The target, a DUF86 domain-containing protein, presented a helical surface on which leucine, isoleucine and phenylalanine side chains lay among charged and polar ones. A binder had to cover the greasy parts without stranding the charges beside them. The starting design was a helical minibinder of 76 residues.

Target sequence: MPRDARAYLADAIEACDAIVAAVEELDFQTYQGTRLVRSSVEREFILIGEALLVLSRVSEDIFASITQSRRIVDFRNQLTHQYPTVDDAIVWAIIEHDVPVLRTLTAP

Starting binder: MSEEEKALMVILELAQAMIIAFYAQDVKSGKISKEEAIKEAKEDFEEVISELSEEVKEPGEEMKDEIGERIEKILS

Structure prediction before any mutation:
Amino acid sequence: MPRDARAYLADAIEACDAIVAAVEELDFQTYQGTRLVRSSVEREFILIGEALLVLSRVSEDIFASITQSRRIVDFRNQLTHQYPTVDDAIVWAIIEHDVPVLRTLTAP
Amino acid sequence: MSEEEKALMVILELAQAMIIAFYAQDVKSGKISKEEAIKEAKEDFEEVISELSEEVKEPGEEMKDEIGERIEKILS
């Protein structure tokens, strides 16, 4: 049986929490200069993209179009296949804006 | 907010982030102009909104309206 949608969303949120922990107290210059932090963050974004791709299989009427978006697949693939050409400033901008919003949305 | 609404909003946020990241990367790579990237990103995000339930369409439209400013900021 496939996992339910809540489980895959929880996986994505755990990845967001890992990103917050990995960049805690860092500025962009330190982030850019710290290979292990960048690698960890990029791994977590790959996991987020994978969680989105799986959601279409378990919640067809709610999530299918989102996980079929060509651009979500393309960015996940860039992180997987085009490292180190992924721009660190773009990744950092997502961390600064979207990760806090996601944590707020999922707070009890 | 119901669990279903929370799930939809999380999906919208993640989809927007991935779309913005993809197009910002394409602009930096020289594959597309900033103006075309903003137009395409809004169109792709509108497609995502159109597949979701009515309860998240208004928040989704507000997020779509932010795409241009977000891409501009990333590229500045």

All structures and binding effects described here were computed, not measured. Each mutant was made from the best design so far, called the baseline, and compared with it. Replacements always refer to the binder.

## Mutant 1: I19K and R70Y

Binder I19, on helix 1, had no steady target contact, while R70, on helix 3, lay against target H97 and formed a salt bridge with D98. The predicted call was much worse. K19 reached target F75 and Q78, and Y70 hydrogen-bonded to D98. Trading a charge pair for a neutral bond may have been costly, but so might losing a hydrophobic residue at 19.

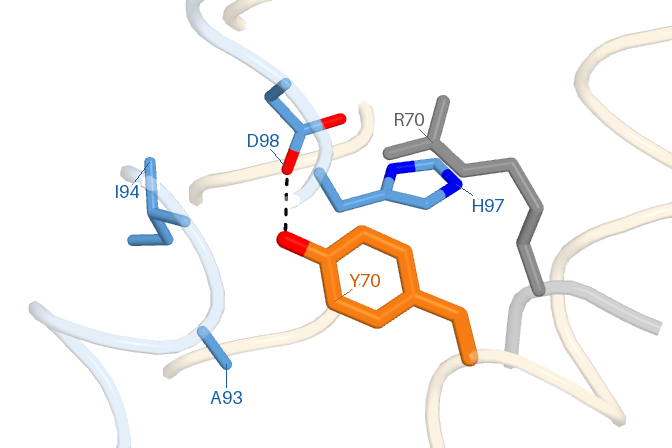
R70Y near target H97 and D98, with the old side chain gray, the new one orange and target residues blue. Throughout, dashed lines are the polar contacts of just the one model drawn; the text goes by what most predictions agree on, which may be fewer bonds.

## Mutant 2: A24H and E51M

Binder A24, on helix 1, touched target I90, and E51, on helix 2, touched target S65. Predicted recognition was far poorer than the baseline's. Both new side chains kept those partners, but binder Q25 lost its hydrogen bond to the backbone of target D87. Histidine may have crowded that corner, although methionine could have shared the blame.

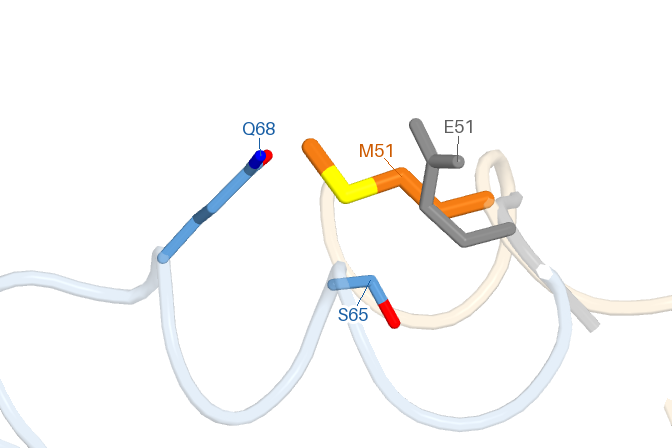
E51M beside target S65 and Q68.

## Mutant 3: I11E and I74F

Binder I11 rested on target F63, and I74, on helix 3, on target I90 and A93. This mutant performed far worse than the baseline in the prediction. No reliable pose emerged. A carboxylate in hydrophobic surroundings or an oversized ring could each have been responsible.

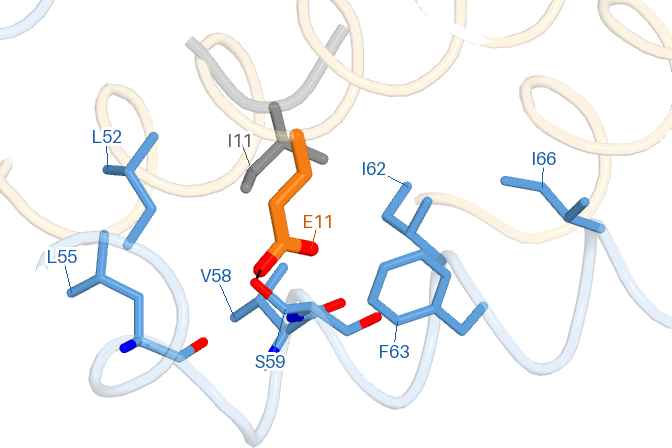
I11E among target L52, F63 and I66.

## Mutant 4: L8M

Binder L8, early in helix 1, leaned on target I62. The replacement was neutral for predicted affinity, and the baseline stood. Methionine made no lasting contact, suggesting that the leucine's contact had contributed little.

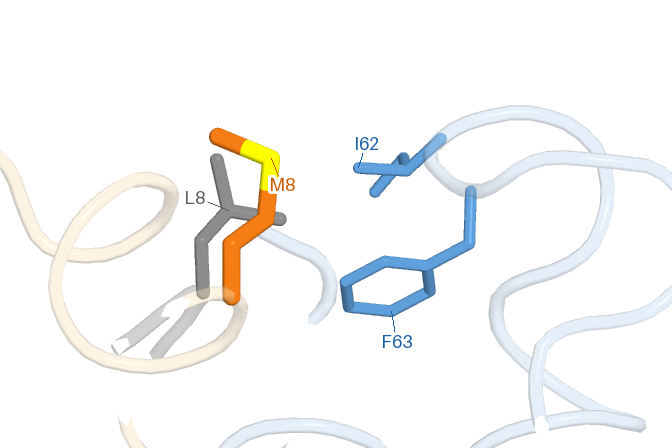
L8M near target I62 and F63.

## Mutant 5: A24W

Here binder A24, the neighbor of target I90, was changed alone. Its computed binding was judged far worse. Tryptophan touched target D87 and I90, but binder Q25 again lost its bond to the D87 backbone. The ring probably needed more room than this corner offered.

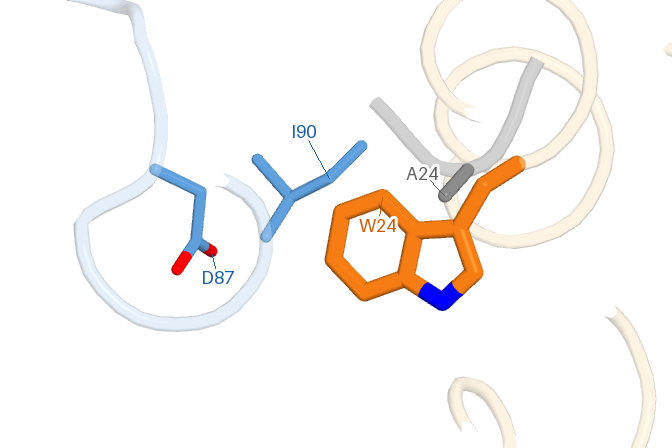
A24W beside target D87 and I90.

## Mutant 6: E13S and A21W

Binder E13 touched target V101 and L102 and sat close to the like charge of D98, while A21 touched target F75 and I94. Carrying both replacements, the binder was predicted to be no different, and neither was kept. S13 retained only L102, whereas W21 spread into a hydrophobic pocket including target F45, L79 and V91. The pocket apparently accepted the ring, but gains and losses may have cancelled.

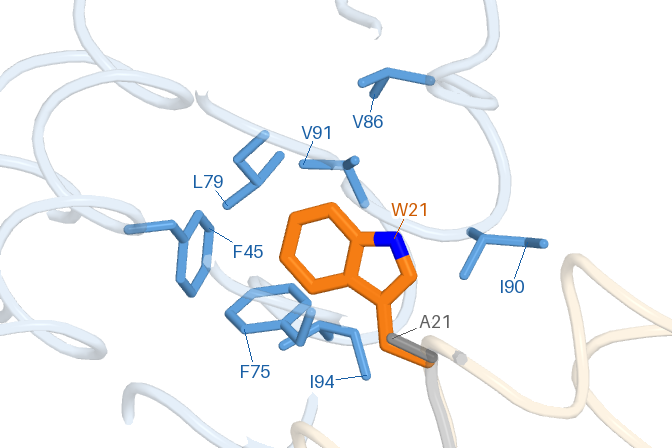
A21W among target F45, F75, L79, V91 and I94.

## Mutant 7: A15I and Y23D

On helix 1, binder A15 grazed target I72, and Y23 lay against target R71 and hydrogen-bonded to it. The predicted call was better, and both replacements entered the baseline. I15 packed against target F75, D23 had no steady partner, and binder F22 gained target Q78 and Q82. Extra hydrocarbon against the phenyl ring was a plausible benefit, though removing tyrosine may also have let the helix settle.

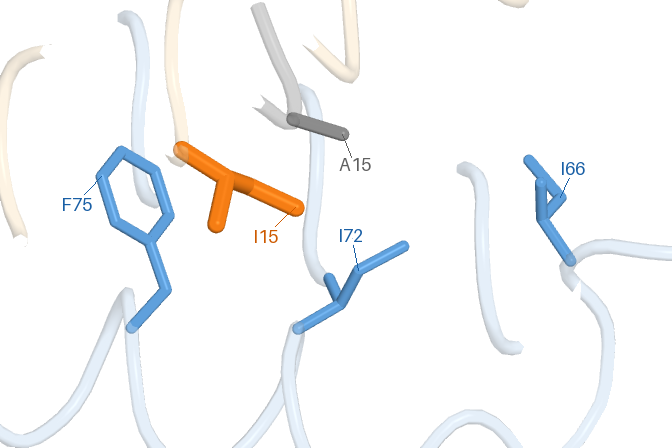
A15I near target I66, I72 and F75.

## Mutant 8: E4R and K28R

At opposite ends of helix 1, binder E4 touched target I62, and K28 touched target I90 and paired with D87. Predicted recognition equalled the baseline's, so neither was retained. R4 added a hydrogen bond to the I62 backbone, and R28 preserved the salt bridge. Either cation seemed able to serve D87.

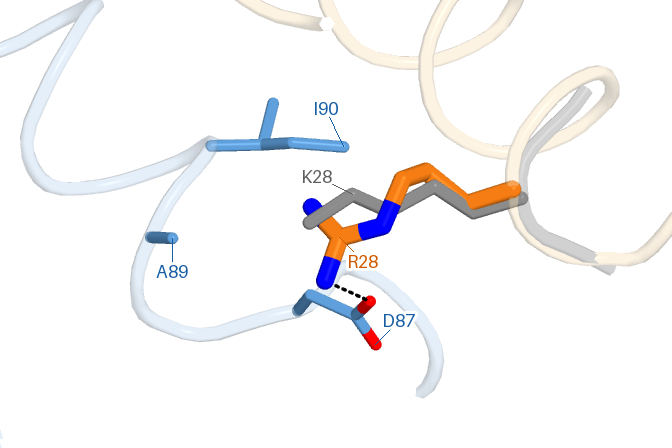
K28R beside target D87 and I90.

## Mutant 9: M9L and L14K

Binder M9 touched target L105, and L14 nestled among target I48, L52 and L102. The mutant performed on par with the baseline in the model and was set aside. L9 kept the same partner, while K14 lay along target F45 and I48 and formed salt bridges with E44 and D98. Those acids probably compensated for putting a charge into a greasy site.

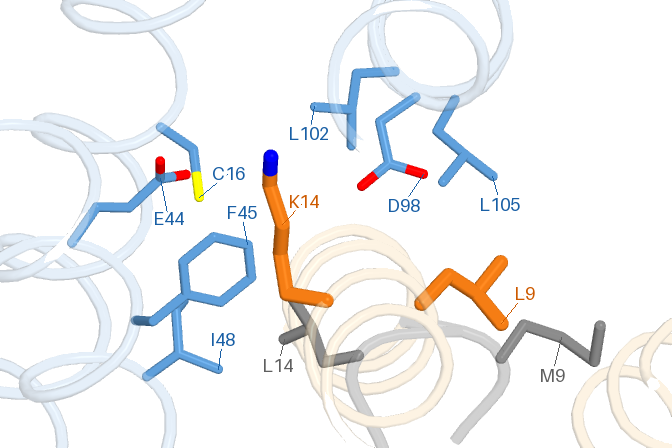
L14K and M9L with target E44, F45, I48, D98 and L105.

## Mutant 10: A17G and E47D

Binder A17 packed against target I94 and D98, and E47, on helix 2, only brushed target R71. The pair enhanced predicted affinity and was carried forward. D47 formed a salt bridge with R71, G17 made little contact, and binder I20 gained target I94. The shorter acid may have placed its charge better, or losing the methyl may have allowed a closer approach.

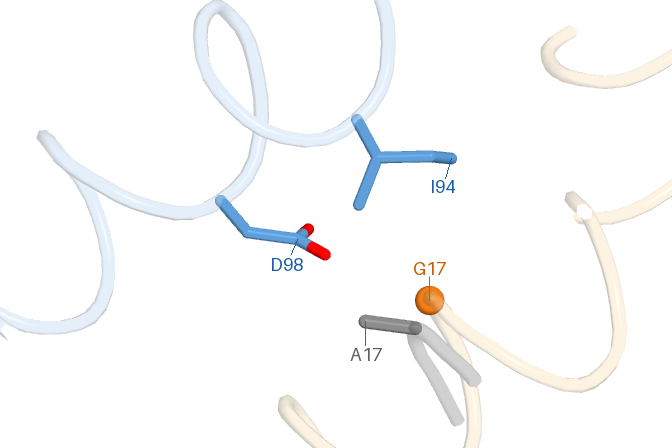
A17G facing target I94 and D98.

## Mutant 11: Q25R and R70E

Binder Q25 touched target T85, V86 and I90 and bonded to the D87 backbone, while binder R70 paired with target D98. Computed binding was judged worse. The pose shifted, R25 exchanged the backbone bond for a salt bridge to D87, and E70 only skimmed target H97. As in mutant 1, the D98 salt bridge was lost, a plausible cost that neither mutant isolated.

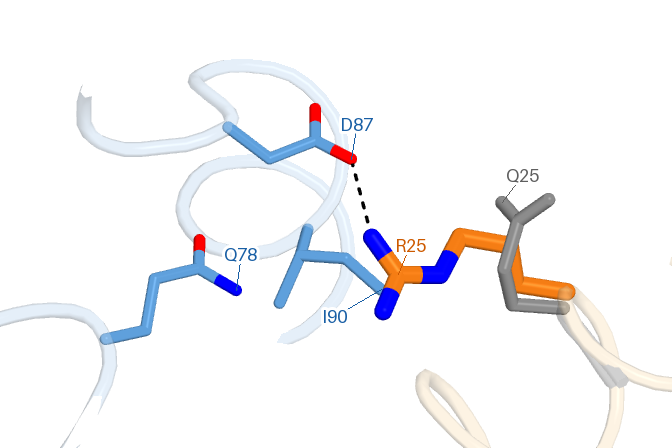
Q25R near target Q78, D87 and I90, with the old binder laid onto the new pose.

## Mutant 12: M18V

Binder M18, midway along helix 1, reached target F45, F75 and L79. Carrying valine there, the design was predicted to be a weaker binder. V18 kept F75 and L79 but lost F45, presumably because the short, branched side chain could not reach as deep.

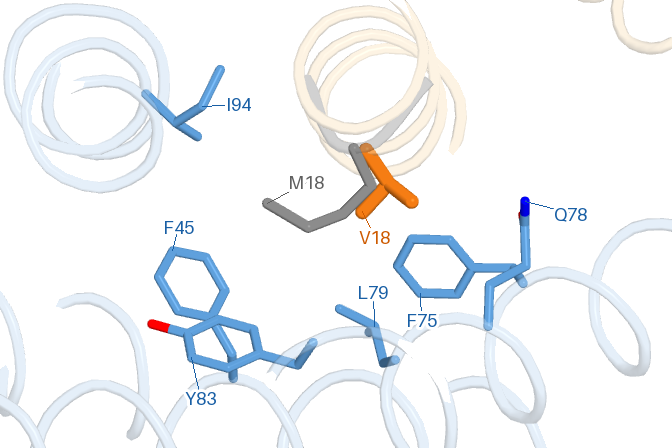
M18V among target F45, F75 and L79.

## Mutant 13: I15A and E58D

Binder I15 lay on target F75, and E58, on helix 3, had no steady partner. The predicted call was worse. Alanine still touched F75 and D58 stayed clear of the target, but binder E3 and E4 lost their polar links to target R6 and S65. Thinner cover for F75 seemed the likelier cause.

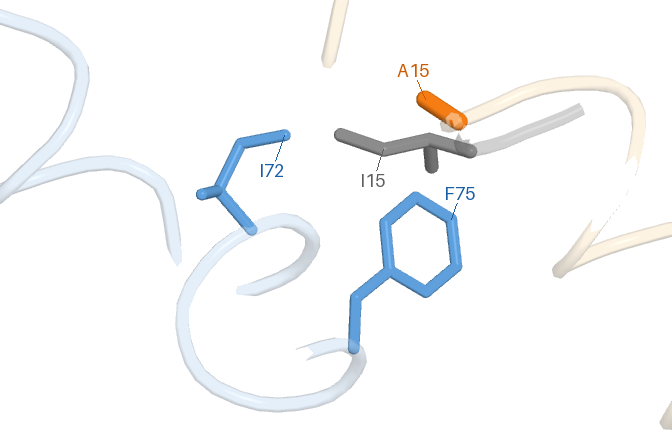
I15A beside target I72 and F75.

## Mutant 14: A24R

In this baseline, binder A24 made only glancing contact with target I90. Predicted recognition with arginine was far poorer. The model found no dependable pose, despite nearby target D87 offering an opposite charge. Taken with histidine and tryptophan, this suggested that bulk was the problem.

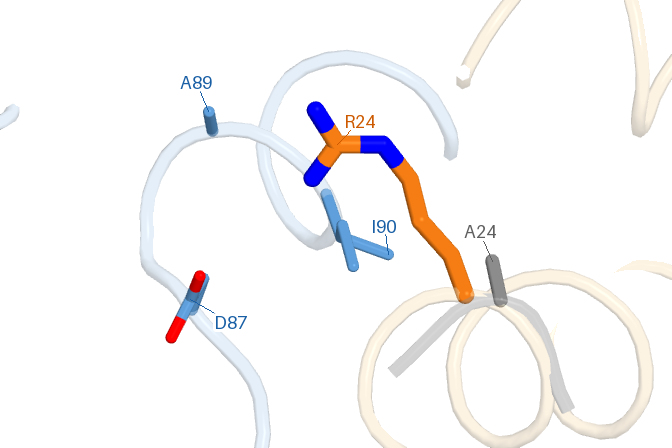
A24R near target D87 and I90, with the mutant laid onto the earlier design's pose.

## Mutant 15: K6Y and V10T

Binder K6 brushed target L105 and A107, and V10 packed against target L102 and L105. In the prediction, the mutant performed worse than the baseline. Y6 settled on L105, T10 touched target I13, C16 and L102, and the links to target R6 and S65 disappeared. A hydroxyl probably suited this nonpolar patch poorly, though tyrosine may have contributed.

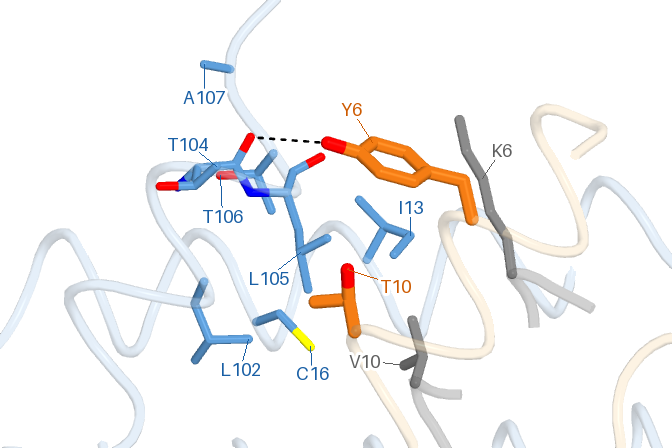
V10T and K6Y near target I13, C16, L102 and L105.

## Mutant 16: I15N

Binder I15, resting on target F75, was now replaced alone. Asparagine reduced predicted affinity. It still touched F75, but binder I20 lost target I94. Together with the alanine result, this suggested that the ring needed a sizeable nonpolar partner.

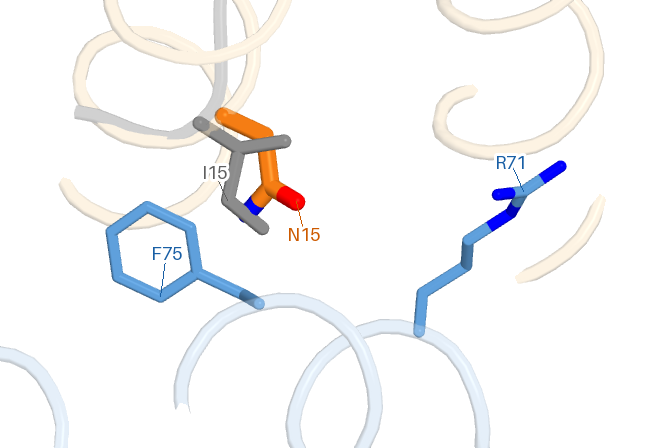
I15N near target R71 and F75.

## Mutant 17: V10I

Binder V10 sat against target L102 and L105. With isoleucine, computed binding was judged better, and this became the baseline. I10 kept L105 and reached target I13 instead of L102. Threonine had also reached I13, so the gain probably came from filling the patch with more hydrocarbon.

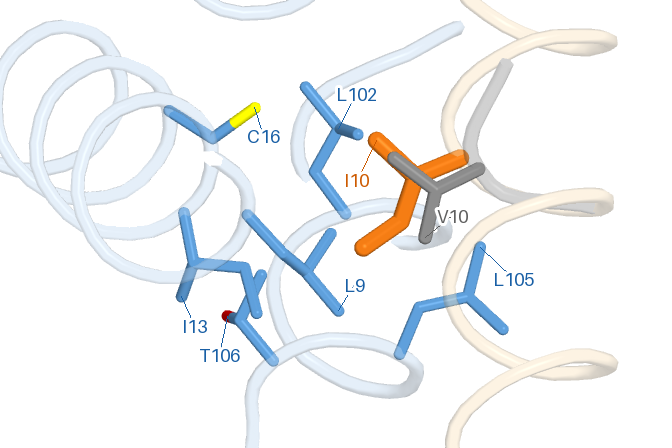
V10I among target I13, L102 and L105.

## Mutant 18: E3D and F22N

Binder E3 formed a salt bridge with target R6, and F22 lay across target Q78, Q82 and V86. Carrying both replacements, the design was predicted to be a far weaker binder. The pose moved, D3 lost R6, N22 touched only target F75, and binder M18 slipped off target F45 and L79. Shortening either side chain could have loosened helix 1.

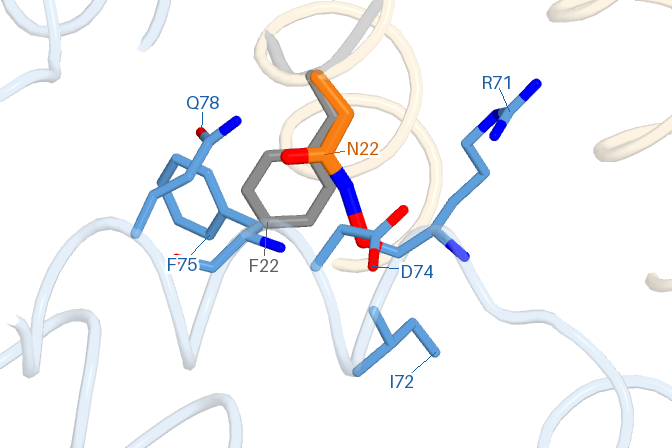
F22N near target F75 and Q78, with the old binder laid onto the new pose.

## Mutant 19: E13R and E66S

Binder E13 hydrogen-bonded to target H97 and touched D98 and V101, while E66, on helix 3, grazed H97. The predicted call was no difference, leaving the baseline unchanged. R13 formed a salt bridge with D98 but lost the H97 bond, and S66 made no steady contact. The exchange may simply have been an even one.

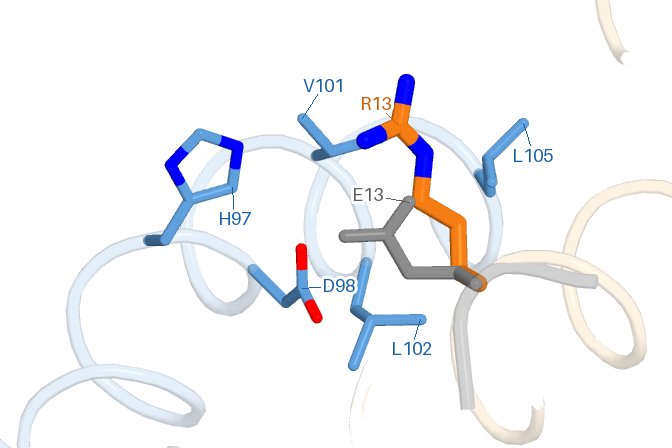
E13R beside target H97, D98 and V101.

## What the target wanted

The best design was mutant 17, carrying V10I, A15I, A17G, Y23D and E47D. It was predicted to bind far better than the start, with a confidently modelled interface.

Final binder: MSEEEKALMIILELIQGMIIAFDAQDVKSGKISKEEAIKEAKEDFEDVISELSEEVKEPGEEMKDEIGERIEKILS

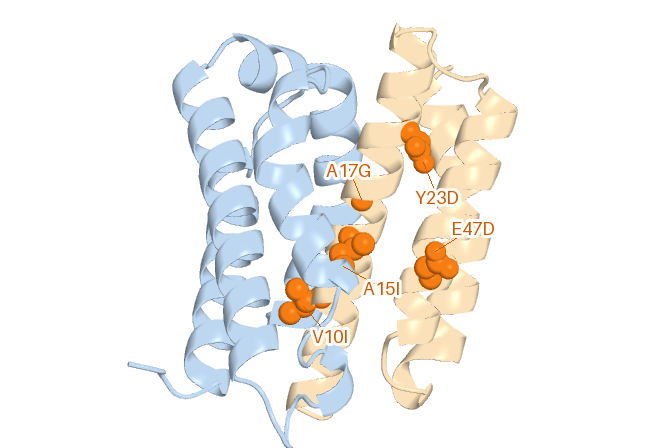
The final complex, with the target pale blue, the binder pale orange and side chains that differ from the start as orange spheres.

The predictions favored a hydrophobic stripe along binder helix 1. Single replacements supported isoleucine at 10 against target I13 and L105, a sizeable nonpolar residue at 15 against F75, and a long one at 18 reaching F45. Binder I11, F22 and I74 also seemed worth keeping, though they were only changed in pairs, as was the retained G17.

Around that stripe, the favored design paired binder E3 with target R6, D47 with R71, K28 with D87 and R70 with D98, and bonded Q25 to the D87 backbone. Binder positions 4, 8, 9, 13, 14 and 21 tolerated the alternatives tried, but new salt bridges or extra contacts did not guarantee a predicted gain. The predictions argued most clearly against bulk at 24, and also against shortening 18 or putting polar side chains at 15 and, less certainly, at 10 and 11.